# A nanobody against CO weal-nitrogenase from Vibrio

Target: MGSVDYRTSSLFEKNEYQDRDKEQNEEMLDRIISHIDKGGANAFWEQFKQKAEQMRANQGHIPDAQYLLHSNVYYIRDFLEAHNDQQGLDLLDKLESDCF

Starting nanobody, numbered sequentially along the chain: DVQLVESGGGLVQPGGSLRLSCAASGDTSGINHMGWYRQAPGKQRELVATIFDDGGTYYADSVKGRFTISRDNAKNTVYLQMNSLRPEDTAVYYCNAVGFLDPGDQYDYWGQGTLVTVSS

Predicted structure:
């Protein structure tokens, strides 16, 4: 098909872009929670997990994963480094570039 | 301690504009981000916009494209430019600042709020 309705095409592209970013932020959040669940949690990470659970239940004031991650990005980087999680660090770099 | 003072609220017609200001004073060196929340009668307080120390911004979907957050570091002041206002934007708008004490302690400061009414 050589021609596409730009109004529909723009809408579809925007939705796919937003869904991909949302999925990647949720993937990072799941990765962090996985580390927390394996042990070594402290008061900060226990509170972080509670905030994530509240956010996913549409409770509290945190609107989505991107906001939660961006608000804590320095702690998250240190946490991933302490766990030697290079794949997590690569994803965080991508999120900082694309979303943050 | 940090003190936050909002200004700029008022009554405006649908489609109009307002600019809110939040001046921060005191020990502002530890602030990670500042932003705006709003609360309409009978509703929960909701995030509107945030500006982070790295210059990044976040907007609620309901205000994207209409509201712009910005910061003047020399004045320790955050602004919310609100354009194309709608009746559903009617709320008390609160300035918020969040800072670090250490990895286990984040703290919030809140202003007293400024009323925005969008009505014919």
């Amino acid at each position: 098909m050589g021609s596409v309705d730009y109004r529909t095409s723009s809408l579809f592209e925007k939705n796919e872009y937003q869904d991909r970013d949302k999925e990647q932020n949720e993937e990072m959040l799941d990765r962090i929670i996985s580390h927390i669940d394996k042990g070594g949690a402290n008061a900060f990470w226990e509170q972080f997990k509670q905030k994530a659970e509240q956010m996913r239940a549409n409770q509290g004031h945190i609107p989505d994963a991107q906001y939660l991650l961006h608000s804590n990005v320095y702690y998250i980087r240190d946490f991933l480094e302490a766990h030697n999680d290079q794949q997590g660090l690569d994803l965080l770099d991508k999120l900082e570039s694309d979303c943050f | 301690d940090v003190q936050l003072v909002e200004s700029g609220g008022g009554l405006v017609q649908p489609g109009g504009s307002l600019r809110l200001s939040c001046a921060a004073s005191g020990d502002t060196s530890g602030i990670n981000h500042m932003g705006w929340y709003r609360q309409a009668p009978g509703k929960q307080r909701e995030l509107v916009a945030t500006i982070f120390d790295d210059g990044g911004t976040y907007y609620a979907d309901s205000v994207k494209g209409r509201f712009t957050i910005s910061r003047d570091n020399a004045k320790n002041t955050v602004y919310l430019q609100m354009n194309s206002l709608r009746p559903e934007d009617t709320a008390v708008y609160y300035c918020n600042a969040v800072g670090f004490l250490d990895p286990g302690d984040q703290y919030d400061y809140w202003g007293q709020g400024t009323l925005v009414t969008v009505s014919s």

All structures here are predicted, and every binding outcome is computed from them rather than measured.

## CDR2 and CDR3

Problem: Assume F52Y and Q106K are introduced into the nanobody. Is binding predicted to drop?

Solution: Yes, it is. Binder F52 rests against target Y67, H70 and S71, while binder Q106 only grazes target F44, K51 and N72. The variant cannot be placed reliably. The added hydroxyl may crowd a snug site, or the lysine may repel target K51. The starting design remains the current lead.

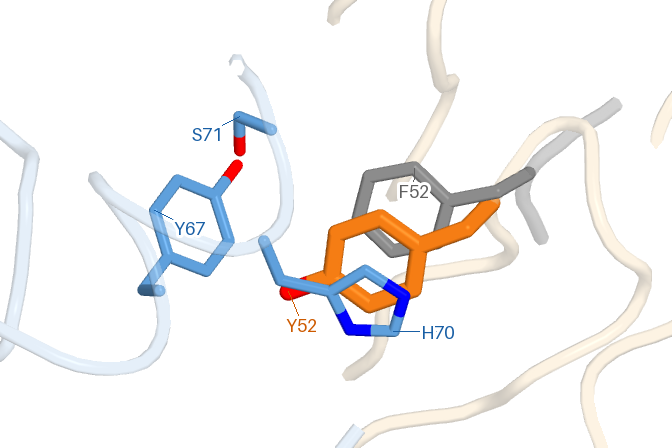
F52Y beside target Y67, H70 and S71, with the old side chain gray, the new one orange and target residues blue. In every panel, a dashed line is a polar contact in that particular model; a bond that most other predictions lack is treated as absent in the text.

Problem: Would a variant with F100E and D105E, both in CDR3, beat the current lead?

Solution: Most likely, yes. Binder F100 lies against target Y75, whereas E100 hydrogen-bonds to it. The longer E105 reaches target A43, where D105 has no lasting contact. Binder P103 leaves Y75, but backbone hydrogen bonds appear, linking binder Y37 to target H61 and binder Q106 to target Q47. Better polar pairing may explain the gain, and both mutations are kept.

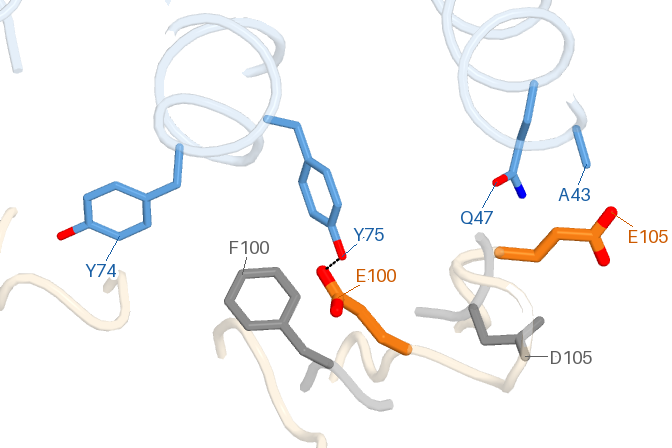
F100E and D105E with target A43, Q47, Y74 and Y75.

Problem: Might the T50Y, Q106Y variant bind more poorly?

Solution: Yes, much poorer binding is expected. In the current lead, binder T50 touches and hydrogen-bonds to target Y67. Binder Q106 lies against target F44 and hydrogen-bonds to K51 and N72, besides its backbone bond to Q47. With two tyrosines, no dependable pose emerges, perhaps because the rings overfill sites suited to smaller polar groups.

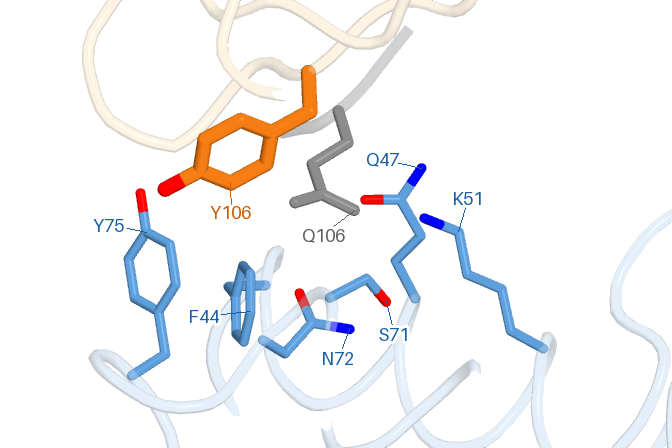
Q106Y laid onto the earlier pose, with target F44, Q47, K51, S71, N72 and Y75.

## CDR1 and the CDR2 face

Problem: Does the H33F, E100R variant bind more tightly or more loosely than the current lead?

Solution: More loosely, by prediction. The nanobody adopts a different pose. Binder H33, in CDR1, hydrogen-bonds to target Y67 and touches S71; F33 instead sits among target F44, Q47, F48 and K51. Binder R100 still meets target Y75, through packing and a backbone hydrogen bond. Losing histidine's polar ring may encourage the shift, but the charge reversal could too.

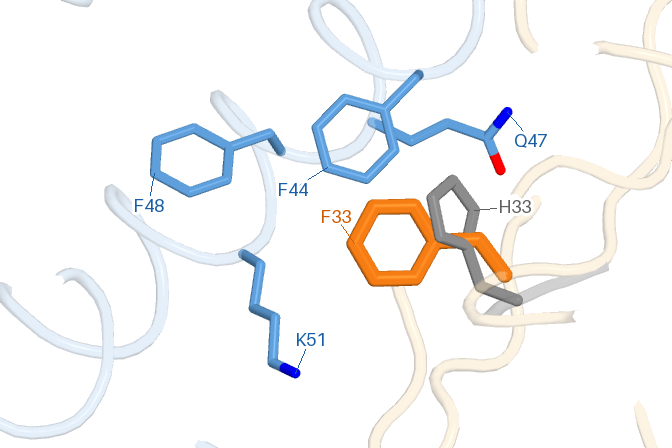
H33F with target F44, Q47, F48 and K51, the old binder laid onto the new pose.

Problem: Does the F52Y, D54S variant retain, exceed or fall short of the current lead's binding?

Solution: It is predicted to fall far short. Binder D54 touches and hydrogen-bonds to target H70, next to the F52 ring, and the shorter, neutral serine may not reach. No credible pose is found. Tyrosine at 52 comes under suspicion again, although it is never tested alone.

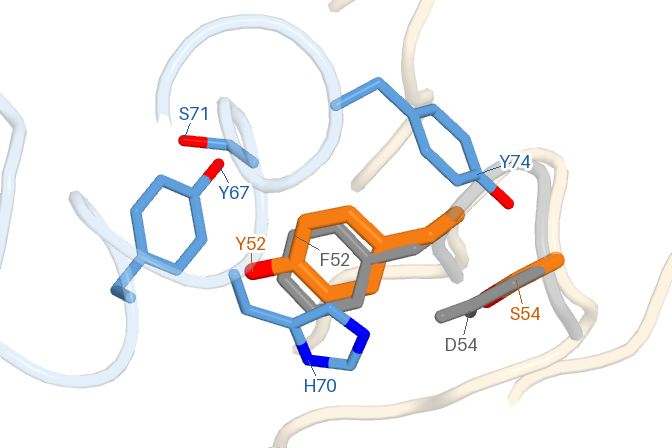
F52Y and D54S laid onto the earlier pose, with target Y67, H70, S71 and Y74.

Problem: Assume Y58N and E105D are introduced. Is binding predicted to drop?

Solution: Yes, sharply. Binder Y58, in CDR2, spreads over target P63, D64 and Y67 and hydrogen-bonds to D64, while N58 merely brushes target Q66. Shortening binder residue 105 gives up target A43, and binder F52 parts from Y67. A new bond from binder H33 to target S71 apparently cannot replace so much surface.

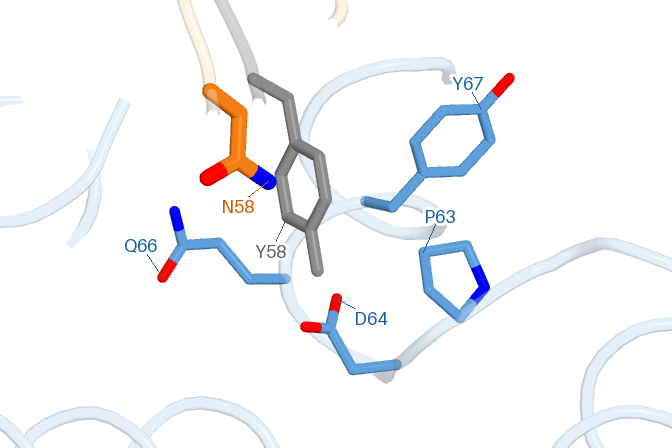
Y58N with target P63, D64, Q66 and Y67.

## The margins of the loops

Problem: Would a variant with D53N, G99V and D102E beat the current lead?

Solution: Probably not; it is expected to fall short. Binder D53 skims target Y74, but none of the new residues holds a contact. Binder E105 also loses target A43. An indirect change in CDR3 shape is possible, though the contacts explain little.

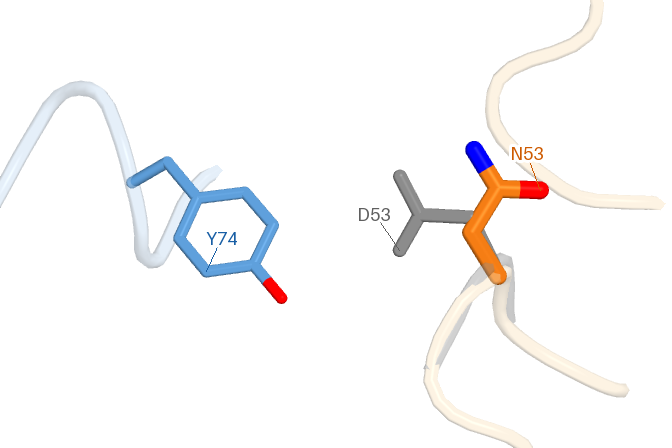
D53N near target Y74.

Problem: Might the G56L, Q106T variant bind more poorly?

Solution: Yes, far poorer binding is expected. Binder G56 sits just beside target H70, where leucine may be too bulky. Threonine at 106 is probably too short for glutamine's bonds to target K51 and N72. The variant has no trustworthy pose to settle which matters more.

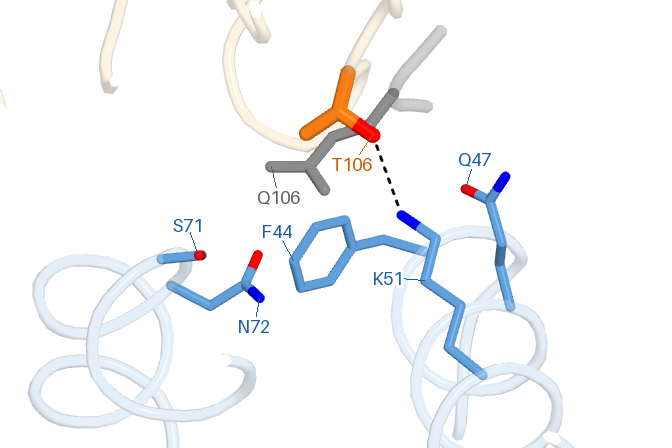
Q106T with target F44, Q47, K51, S71 and N72.

Problem: With N32I, H33F and V98N, is binding tighter or looser than in the current lead?

Solution: Looser, in the model. Unlike N32, binder I32 lies against target Y74 and Y75, and binder D53 now bonds to Y74. However, F33 keeps target S71 without histidine's bond to Y67, and residue 98 stays out of contact. Binder Y58 lets go of target D64, and binder Y37 loses its bond to target H61. Gains at one end seem to cost contacts at the other.

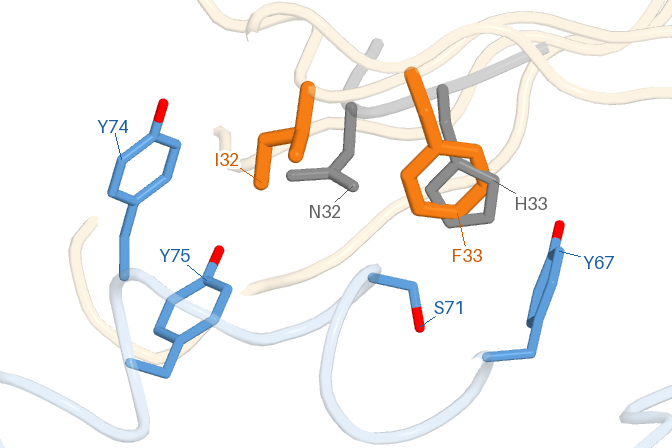
H33F and N32I with target Y67, S71, Y74 and Y75.

Problem: Does the G56S, P103S variant retain, exceed or fall short of the current lead's binding?

Solution: It is predicted to exceed it. Where glycine only skirts target H70, binder S56 hydrogen-bonds to it, as binder D54 gives up its own bond. S103 lightly touches target A43, while P103 has no regular partner. Binder Y58 adds target Q66, and binder E105 adds target Q47. A small hydroxyl seems to suit H70, and removing proline may let CDR3 settle. Both mutations carry forward.

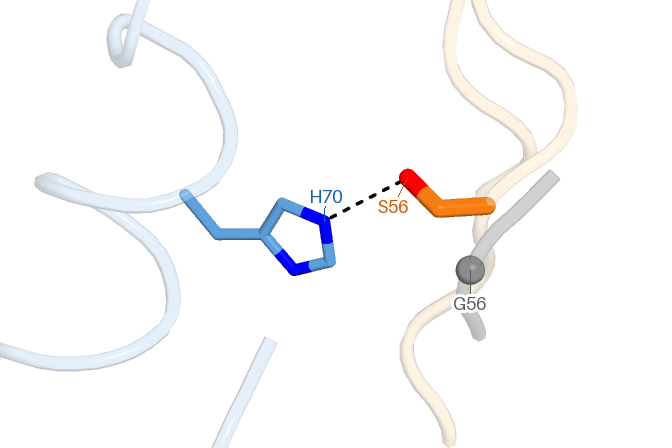
G56S beside target H70.

## Around target Y67

Problem: Assume T50F and F52N are introduced. Is binding predicted to drop?

Solution: Yes, steeply. Binder T50 and F52 both rest on target Y67. This variant replaces the hydrogen-bonding threonine with a bulky ring and the existing ring with a small amide. It yields no reliable pose, suggesting that an aromatic group cannot simply move between these positions.

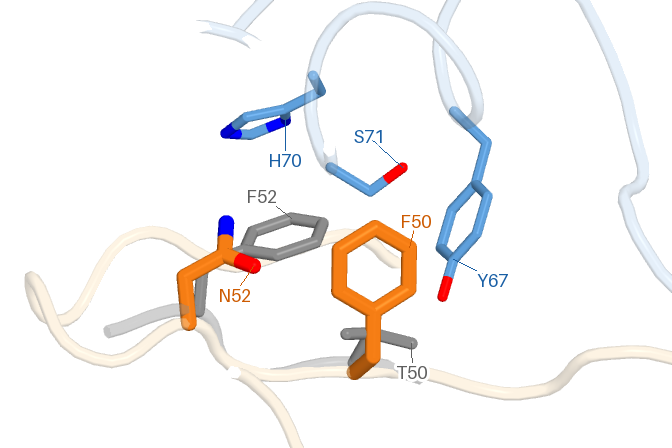
F52N and T50F laid onto the earlier pose, with target Y67, H70 and S71.

Problem: Would a variant with T50P, D54N and Q106N beat the current lead?

Solution: Probably not; it should fall far short. Binder P50 still touches target Y67 but has no hydroxyl to bond with it. Binder N106 keeps only the backbone bond to target Q47, losing F44, K51 and N72. Residue 54 swaps a faint contact with target Y74 for one with H70. Binder H33 and E100 gain contacts, but binder Y58 loses target P63 and its bond to D64. The missing hydrogen bonds plausibly dominate.

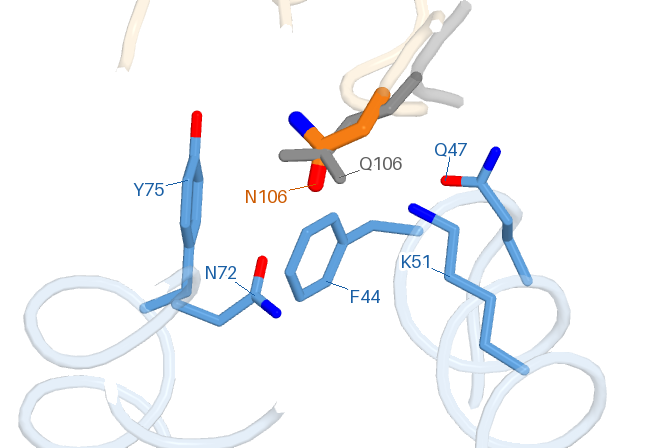
Q106N with target F44, Q47, K51, N72 and Y75.

Problem: Might the Y58R, S103L, G104F variant bind more poorly?

Solution: Yes, poorer binding is expected. Binder R58 forms a salt bridge with target D64 but gives up tyrosine's packing on P63, Q66 and Y67. L103 drifts from target A43. Binder F104 meets target N42 and bonds backbone to backbone with F44, which glycine only grazes. Although binder H33 and E100 gain contacts, T50 loses its bond to Y67, and E105 leaves A43 and Q47. The new pairings apparently do not cover these losses.

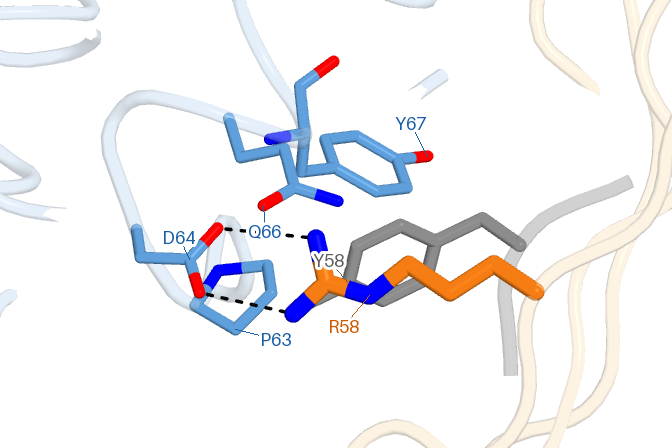
Y58R with target P63, D64, Q66 and Y67.

## The base of CDR3 and the CDR2 rings

Problem: Does the D53N, V98N, G99V variant bind more tightly or more loosely than the current lead?

Solution: More tightly, by prediction, and all three mutations are kept. The only new contact is a light one between binder N98 and target K51; residues 53 and 99 have no steady partner before or after. The contacts therefore do not explain the gain. Each mutation also appears in an earlier, weaker variant, so its value seems to depend on its company.

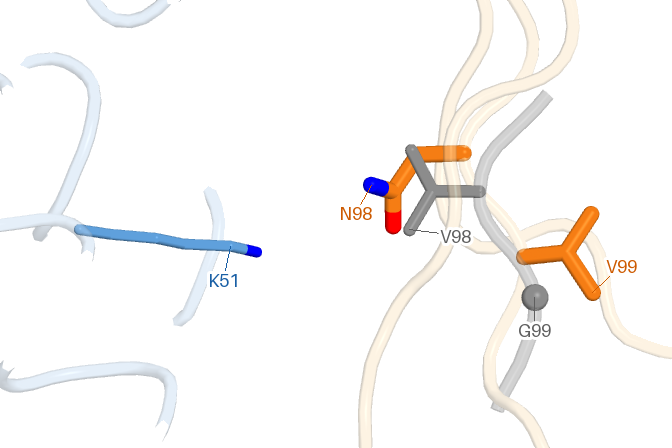
V98N and G99V near target K51.

Problem: Does the F52L, G104N variant retain, exceed or fall short of the current lead's binding?

Solution: It is modelled to fall well short, with no convincing pose. Leucine keeps position 52 hydrophobic but lacks the flat face that phenylalanine presents to target Y67, H70 and S71. Replacing binder G104, at the edge of target F44, may also restrict how CDR3 bends.

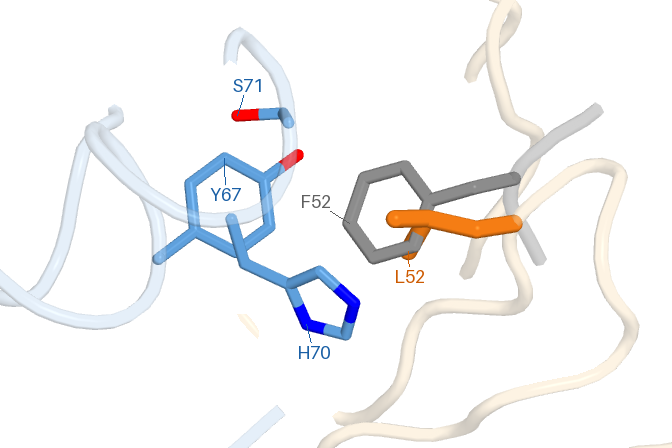
F52L with target Y67, H70 and S71.

Problem: Assume F52M, D54S and Y58V are introduced. Is binding predicted to drop?

Solution: Yes, greatly. These mutations remove both CDR2 rings that rest on target Y67, along with the carboxylate of binder D54, now bonded to target Y74. The variant cannot be positioned with confidence, probably because methionine, serine and valine reproduce neither the broad packing nor the hydrogen bonds.

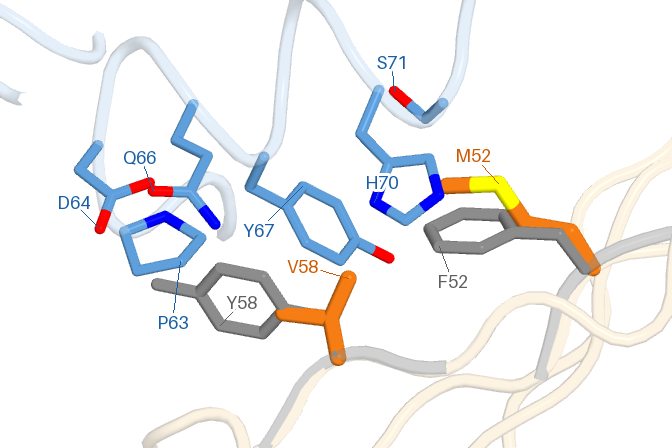
Y58V and F52M laid onto the earlier pose, with target P63, D64, Q66, Y67, H70 and S71.

## The whole interface

The best design carries D53N, G56S, V98N, G99V, F100E, P103S and D105E. It is predicted to bind far better than the start, with a confidently modelled interface.

Its sequence: DVQLVESGGGLVQPGGSLRLSCAASGDTSGINHMGWYRQAPGKQRELVATIFNDGSTYYADSVKGRFTISRDNAKNTVYLQMNSLRPEDTAVYYCNANVELDSGEQYDYWGQGTLVTVSS

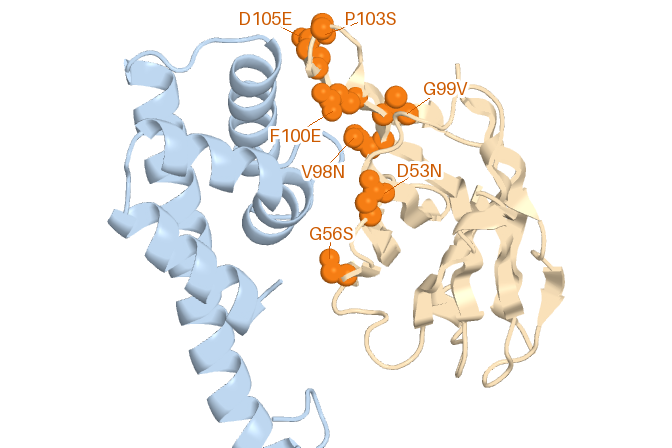
The final complex, with the target pale blue, the binder pale orange and side chains that differ from the start as orange spheres.

The predictions favor a close fit around the target helix bearing Y67, H70 and S71: a small hydroxyl at binder position 50, phenylalanine at 52, and tyrosine at 58, which both packs and hydrogen-bonds to target D64. Binder framework residues Y37, L47 and W110 extend this surface onto the target loop containing H61 and P63.

Around that core, they favor polar side chains of the proper length. Binder S56 pairs with target H70, D54 with Y74, and E100 with Y75. Binder E105 reaches target A43 and Q47, and Q106 spans K51 and N72.

The predictions argue against bulky rings or proline at binder position 50, phenylalanine at 33, and every replacement tried at 52, 58 and 106. Since the mutations always come in groups, these preferences remain inferences, best supported where different variants agree.